Interviewer: Our starting design is a 75-residue minibinder: SVLRRFNEWIDNLPEDLRSNPEEIGRTFIEMIDEMFEELFRRLEDGDDDDDDDDFSEALLDRFADRAEAFLEELQ

Its target is a STAS/SEC14 domain-containing protein from Polyangium fumosum: MSAVRDESFAIIEEPDLAIAHYVGHVTGDDVRRLTAIRRRFSDGKPYVFLIIDLHRMVHLSSEARRVASETSGTPDDDVTIHGVAIVGARYQFRVLGSMLFRAIQLLRRTTGFPVRFLDTHTEARAWFEERRRELGLRRPGAVGPLDP

The two are predicted to dock like this:
């Protein structure tokens, strides 16, 4: 499947992975839409992982930043999301984004869900496998020799 | 690193200010959002081949100055 599109979009990889691609000039409606898709996917699941891909993001409106801040780190998200990998962020976005997550933790008096800024989807998936192992998680629906 | 300096600064907040983290957190979020706006404005103006490391250090220095001024006003 091609990941190249001219609008923001989400990909669901059952059983436990949602991938959000923010593309071009990202609006508050884009953030709401992709967040809603992720939340519908995560509803009723014991855990999920999230990749946020920023490689093709050109701009993130002030409304989009506000919506992202308001919708991240809810109590349900803190329980269900076991890792968020942000890929493709430029260095300055990594710095500001990291500062923002820390400030949100202070505001909400919470450690939140784990967030990492990584370079590639391969690194993100490797980190999620490490997280699954550390947390004793078995990937639902996994078959073959990797699921004794 | 820049992130490590920020985290150390947060972790070393005076104890009497830690009793009001909601106000501090909200103010920091607002300041960081302004820095995002400045970054995006510079990128739209075609300044993206400037020295990004110097810009990032300047951005953090301005944040630190503003944050210290804010915290001094609270004390």
């Amino acid at each position: 499947m091609s990941a190249v599109r001219d609008e923001s979009f989400a990909i669901i990889e059952e059983p436990d992975l949602a991938i959000a691609h923010y593309v071009g000039h990202v609006t508050g409606d884009d953030v709401r839409r992709l967040t809603a898709i992720r939340r519908r996917f995560s509803d009723g699941k014991p855990y999920v992982f999230l990749i946020i891909d920023l490689h093709r993001m050109v701009h993130l409106s002030s409304e989009a930043r506000r919506v992202a801040s308001e919708t991240s780190g809810t109590p349900d998200d803190d329980v269900t999301i076991h890792g968020v990998a942000i890929v493709g962020a430029r260095y300055q976005f990594r710095v500001l984004g990291s500062m923002l997550f820390r400030a949100i933790q202070l505001l909400r008096r919470t450690t939140g869900f784990p967030v990492r800024f990584l370079d590639t989807h391969t690194e993100a998936r490797a980190w999620f496998e490490e997280r699954r192992r550390e947390l004793g998680l078995r990937r639902p629906g996994a078959v073959g020799p990797l699921d004794p | 690193s820049v992130l490590r300096r920020f985290n150390e600064w947060i972790d070393n907040l005076p104890e009497d200010l830690r009793s009001n983290p909601e106000e501090i957190g909200r103010t920091f979020i607002e300041m960081i959002d302004e820095m995002f706006e400045e970054l995006f404005r510079r990128l739209e103006d075609g300044d993206d081949d400037d020295d990004d490391d110097d810009f990032s250090e300047a951005l953090l220095d301005r944040f630190a100055d503003r944050a210290e001024a804010f915290l001094e006003e609270l004390q």

How does the binder sit?

Designer: Its three helices cover a largely hydrophobic target surface from F93 to L107. Helix 2 supplies I29, I32 and F36, while its D33 and E37 form salt bridges with target R65. All structures and binding outcomes here are computed, not measured.

Interviewer: In the first round, do E37→R, F40→L and F63→L make a stronger binder, a weaker one, or neither?

Designer: A far weaker one, as predicted, so the start remains the running best. No reliable pose emerges, but arginine may repel target R65, which E37 paired with. The leucines also remove rings that lay against target F93 and M99.

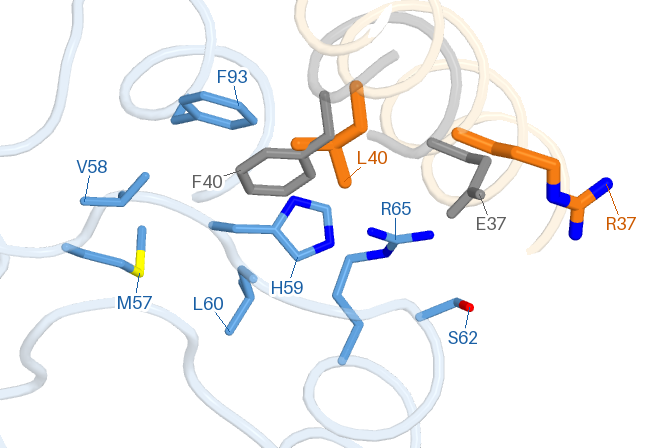
F40→L and E37→R near target H59, R65 and F93, with old side chains gray, new ones orange and target residues blue. Throughout, dashed lines are the polar contacts of just the one model drawn; the text counts only contacts that most of the models share.

Interviewer: Would F6→R and L39→I be a step backward?

Designer: Yes, a large predicted one. Position 6 leaves target M99 and R102, and its helix 1 neighbours lose their contacts too. Binder I39 keeps the leucine's partners, so trading the ring for a charge seems the likelier cause.

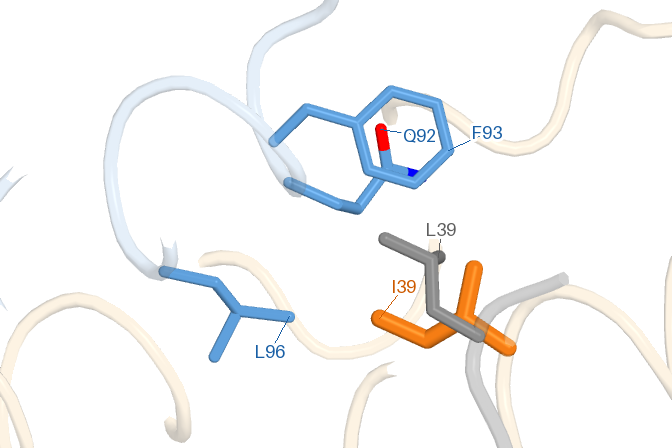
L39→I near target Q92, F93 and L96.

Interviewer: What happens with D11→Y, E22→V and F55→I?

Designer: Predicted binding weakens. Tyrosine cannot keep the salt bridge to target R102, a plausible cost. Valine still meets target L107, while position 55 loses only a glancing contact with target Q92.

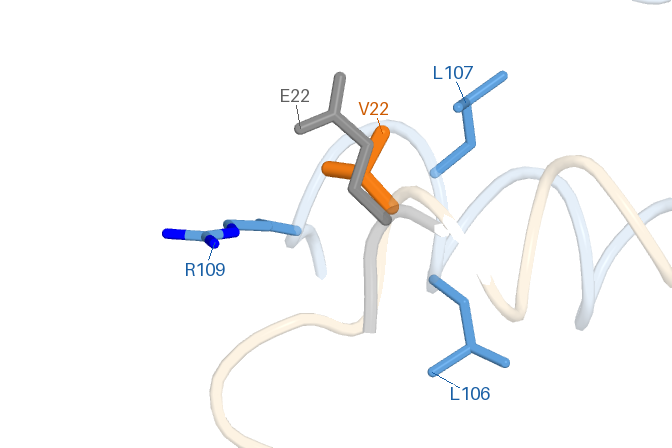
E22→V near target L106, L107 and R109.

Interviewer: After I24→L, I32→T, F55→V and L60→S, does binding go down?

Designer: Yes, sharply in the prediction, with no dependable pose. Binder I32 and L60 both covered target M99, and small polar side chains probably suit that greasy surface poorly.

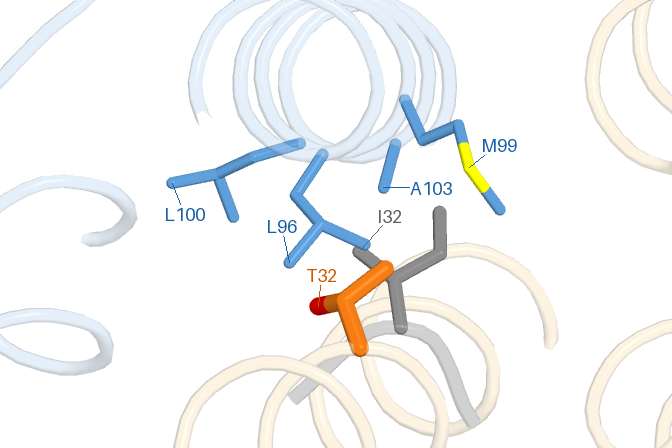
I32→T near target L96, M99 and L100.

Interviewer: Do I29→R and F36→H bring stronger binding than the running best?

Designer: No, modelled binding is far weaker and the placement uncertain. Binder I29 nestled among target L100, A103, I104 and L107, and binder F36 against target R65, F93 and L96. Burying charged or polar groups there is probably costly.

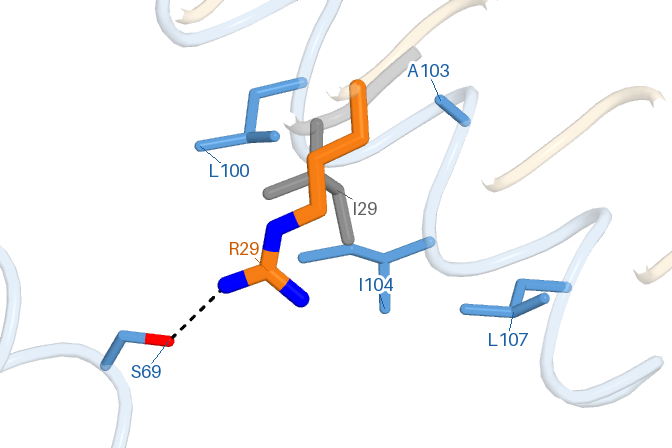
I29→R near target L100, A103, I104 and L107.

Interviewer: How would you sort L13→I with P21→L: stronger, weaker or unchanged?

Designer: Stronger by prediction, and both carry forward. Loop residue 13 goes from grazing target L106 to resting against it, perhaps sealing the hydrophobic patch better. Binder L21 keeps proline's contacts with target L106 and R109.

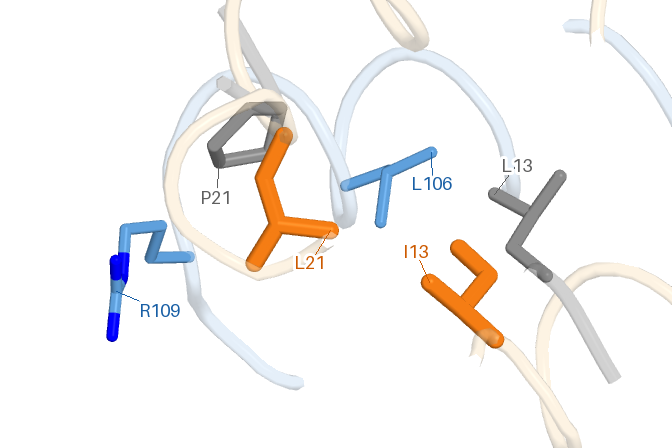
P21→L and L13→I near target L106 and R109.

Interviewer: Would L39→I and F40→D set the binder back?

Designer: No, predicted binding roughly stands still, and neither is kept. Position 39 still meets target Q92. Aspartate gives up target L60 but hydrogen-bonds to target H59 and pairs with target R65, which may offset the lost ring.

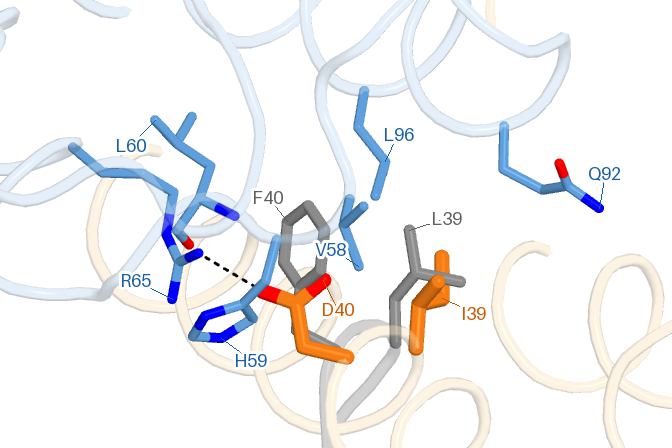
F40→D and L39→I near target H59, R65 and Q92.

Interviewer: What if we go with L3→N, F36→Y, D49→E and F63→L?

Designer: Computed binding gets weaker. Tyrosine adds hydrogen bonds to the target backbone at F93 and G97, and leucine still meets target M99. However, position 3 loosens from target S98, position 49 stops brushing target R90, and binder F6 loses target R102. Those losses may outweigh the new bonds.

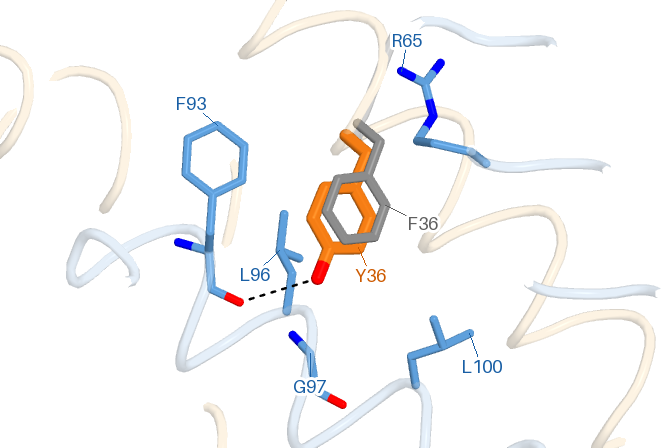
F36→Y near target R65, F93 and G97.

Interviewer: Does binding fall after R4→E, I10→V and M35→T?

Designer: No, it is predicted to rise, and all three are kept. The smaller residues retain their partners, target R102 and L106 for valine and target L96 for threonine, while position 4 stays off the interface. Contacts appear elsewhere, including binder I32 with target L96, but none clearly explains the gain.

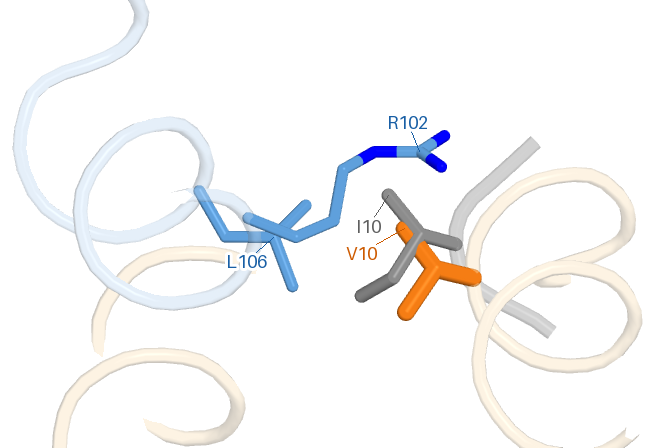
I10→V near target R102 and L106.

Interviewer: Do L21→E, L39→Q, E44→Q and F63→W beat the running best?

Designer: No, expected binding is much weaker. Position 39 loses target Q92 and position 44 slips from target H59, suggesting a looser end of helix 2. The new glutamate lies against hydrophobic target L106, while tryptophan keeps target M99.

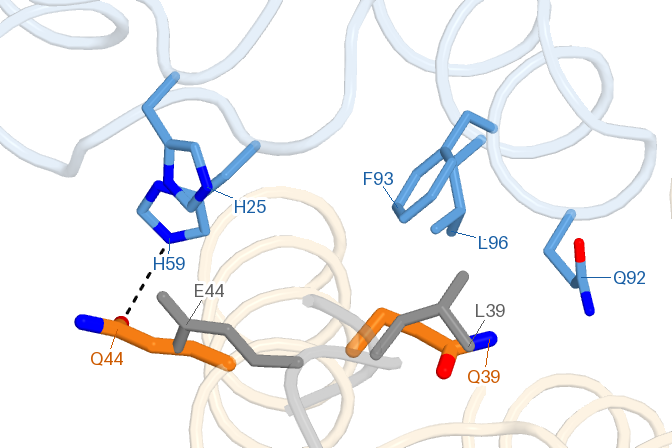
L39→Q and E44→Q near target H59, Q92 and F93.

Interviewer: Stronger, weaker or unchanged with S19→D, E22→P, L39→I and S56→I?

Designer: Stronger in the model, and all four carry forward. Aspartate makes a new salt bridge with target R109, which proline also reaches, so engaging that arginine may help. Position 39 keeps its partners, and position 56 stays against target Q92 despite losing its hydrogen bond.

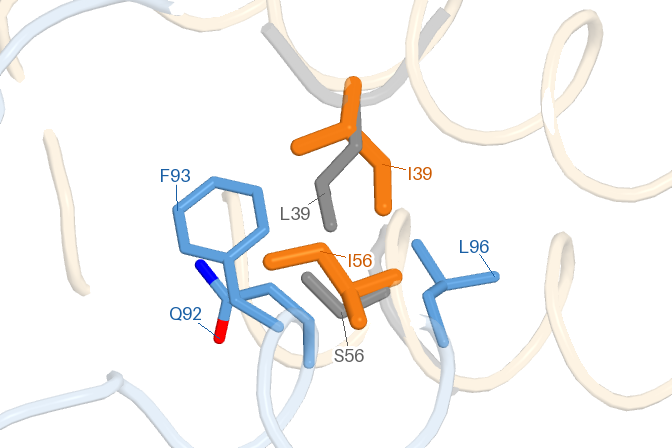
L39→I and S56→I near target Q92, F93 and L96.

Interviewer: Would N7→W, G25→W and F40→Y be a step backward?

Designer: Yes, predicted binding worsens greatly. Position 7 loses its hydrogen bond to target R102, binder D11 loses its salt bridge there, and tyrosine leaves target H59. Both tryptophans touch the target, but their bulk may push neighbours away.

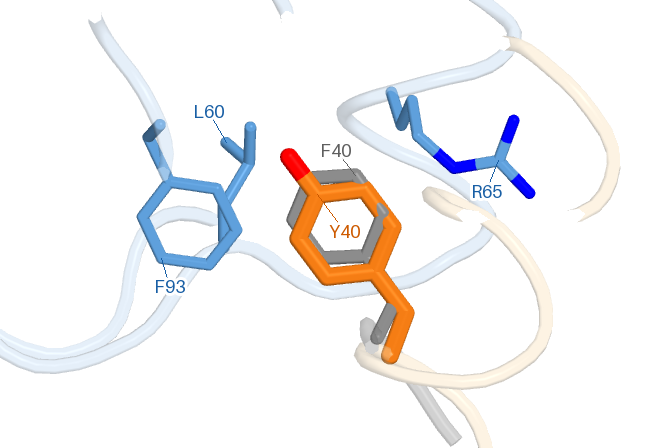
F40→Y near target L60, R65 and F93, with the old binder overlaid on the new pose.

Interviewer: What comes of G25→L, I32→L, E37→A and I39→V?

Designer: Modelled binding drops steeply. Alanine gives up the bridge to target R65, while positions 32 and 39 lose target L96 and Q92 respectively. Closer packing of binder L25 against target A103, L106 and L107 apparently cannot compensate.

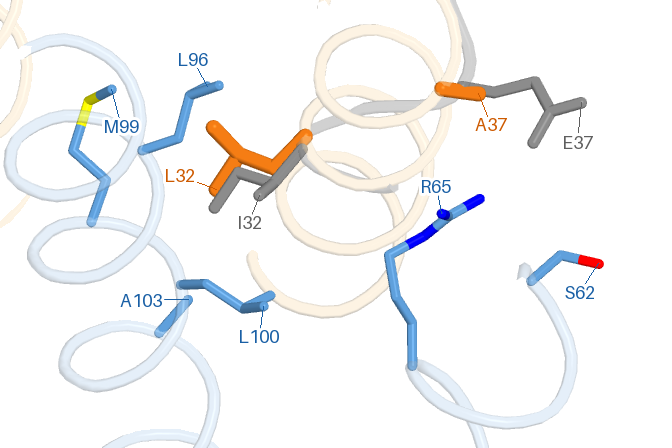
I32→L and E37→A near target R65, L96 and M99.

Interviewer: After R18→L, D19→V, L21→I and E37→Q, does binding go down?

Designer: Yes, a long way in the prediction. Isoleucine settles against target L106, but positions 18 and 19 release target R109, and neutral glutamine only skims target R65. Losing two salt bridges probably matters.

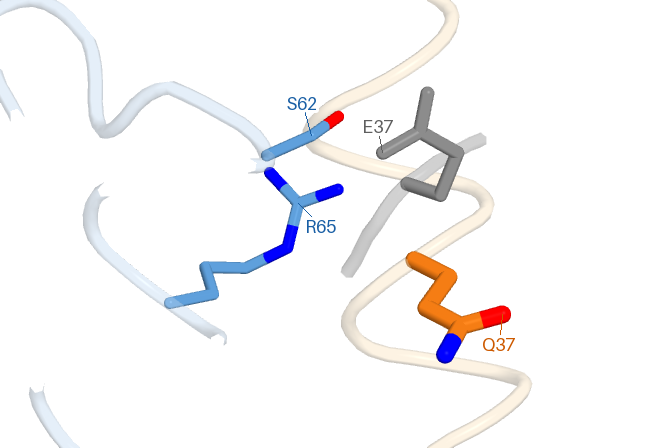
E37→Q near target S62 and R65.

Interviewer: Do D19→S, P22→E and F40→L strengthen binding?

Designer: No, it is predicted to weaken. Restoring the original residues at 19 and 22 removes their contacts with target R109, and leucine misses target L60, which phenylalanine reached. Either loss could contribute.

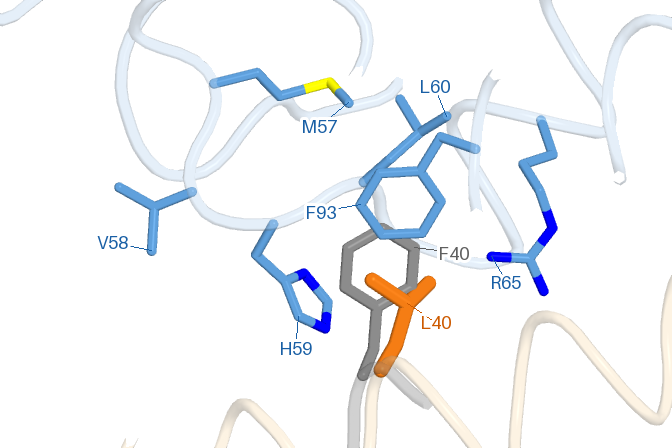
F40→L near target H59, L60 and F93.

Interviewer: Where do D33→I and E37→Q belong: stronger, weaker or unchanged?

Designer: Far weaker, as computed. Both salt bridges to target R65 vanish, and binder F36 loses that arginine too. This suggests the acidic pair matters, though it does not separate their roles.

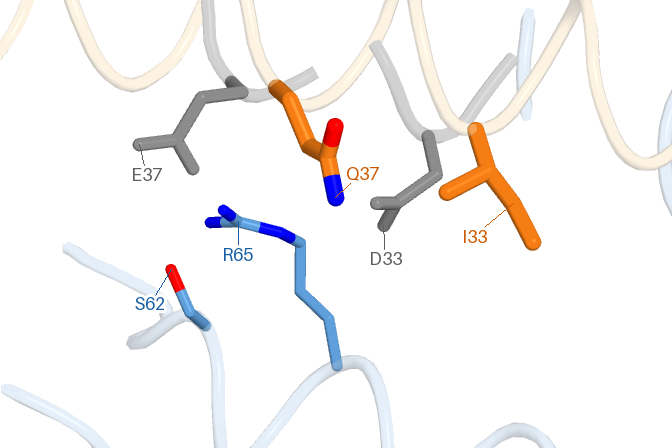
E37→Q and D33→I near target S62 and R65.

Interviewer: Would F28→Y, E37→L, E44→V and E57→S lose ground?

Designer: Yes, predicted binding is much worse. Leucine cannot bridge to target R65, nor valine hydrogen-bond to target H59, and both losses probably count. Tyrosine also eases off target L106, and serine drops a faint contact with target Y91.

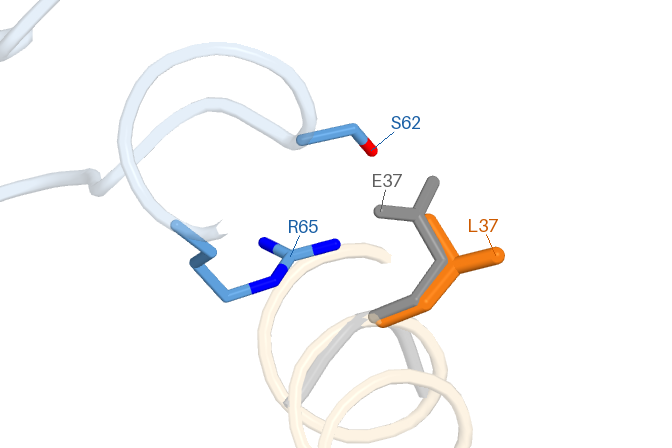
E37→L near target S62 and R65.

Interviewer: Which design is best overall?

Designer: The one carrying R4→E, I10→V, L13→I, S19→D, P21→L, E22→P, M35→T, L39→I and S56→I. Its interface is confidently modelled, and its predicted binding is far better than the start's. Its sequence is: SVLERFNEWVDNIPEDLRDNLPEIGRTFIEMIDETFEEIFRRLEDGDDDDDDDDFIEALLDRFADRAEAFLEELQ

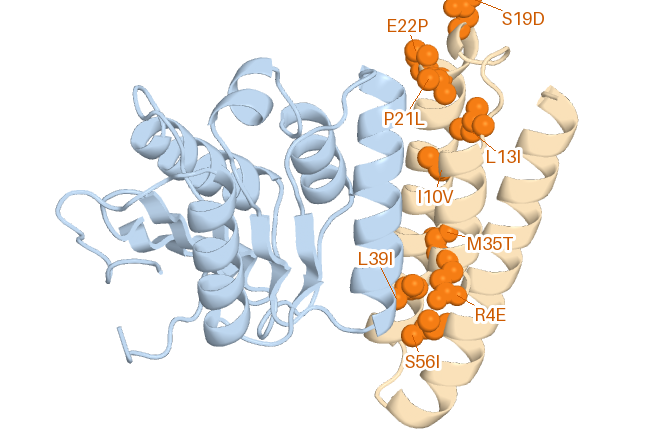
The final complex, with the target pale blue, the binder pale orange and side chains that differ from the start as orange spheres.

Interviewer: What does this target want from a binder?

Designer: The predictions favor a hydrophobic centre, with binder F6, I29, I32, F36, L60 and F63 covering the target's F93 to L107 stretch, and binder I13 against target L106. Around it they favor acids facing arginines: binder D11 for target R102, binder D19 for target R109, and binder D33 and E37 for target R65. Binder position 39 accepts leucine or isoleucine, and position 40 can apparently trade its ring for an aspartate with polar partners.

They argue against charged or small polar residues at those central positions, bulk at binder position 25, and removing the acids: every round that replaces E37 fares far worse. Since replacements always come in groups, each single-position preference remains an inference.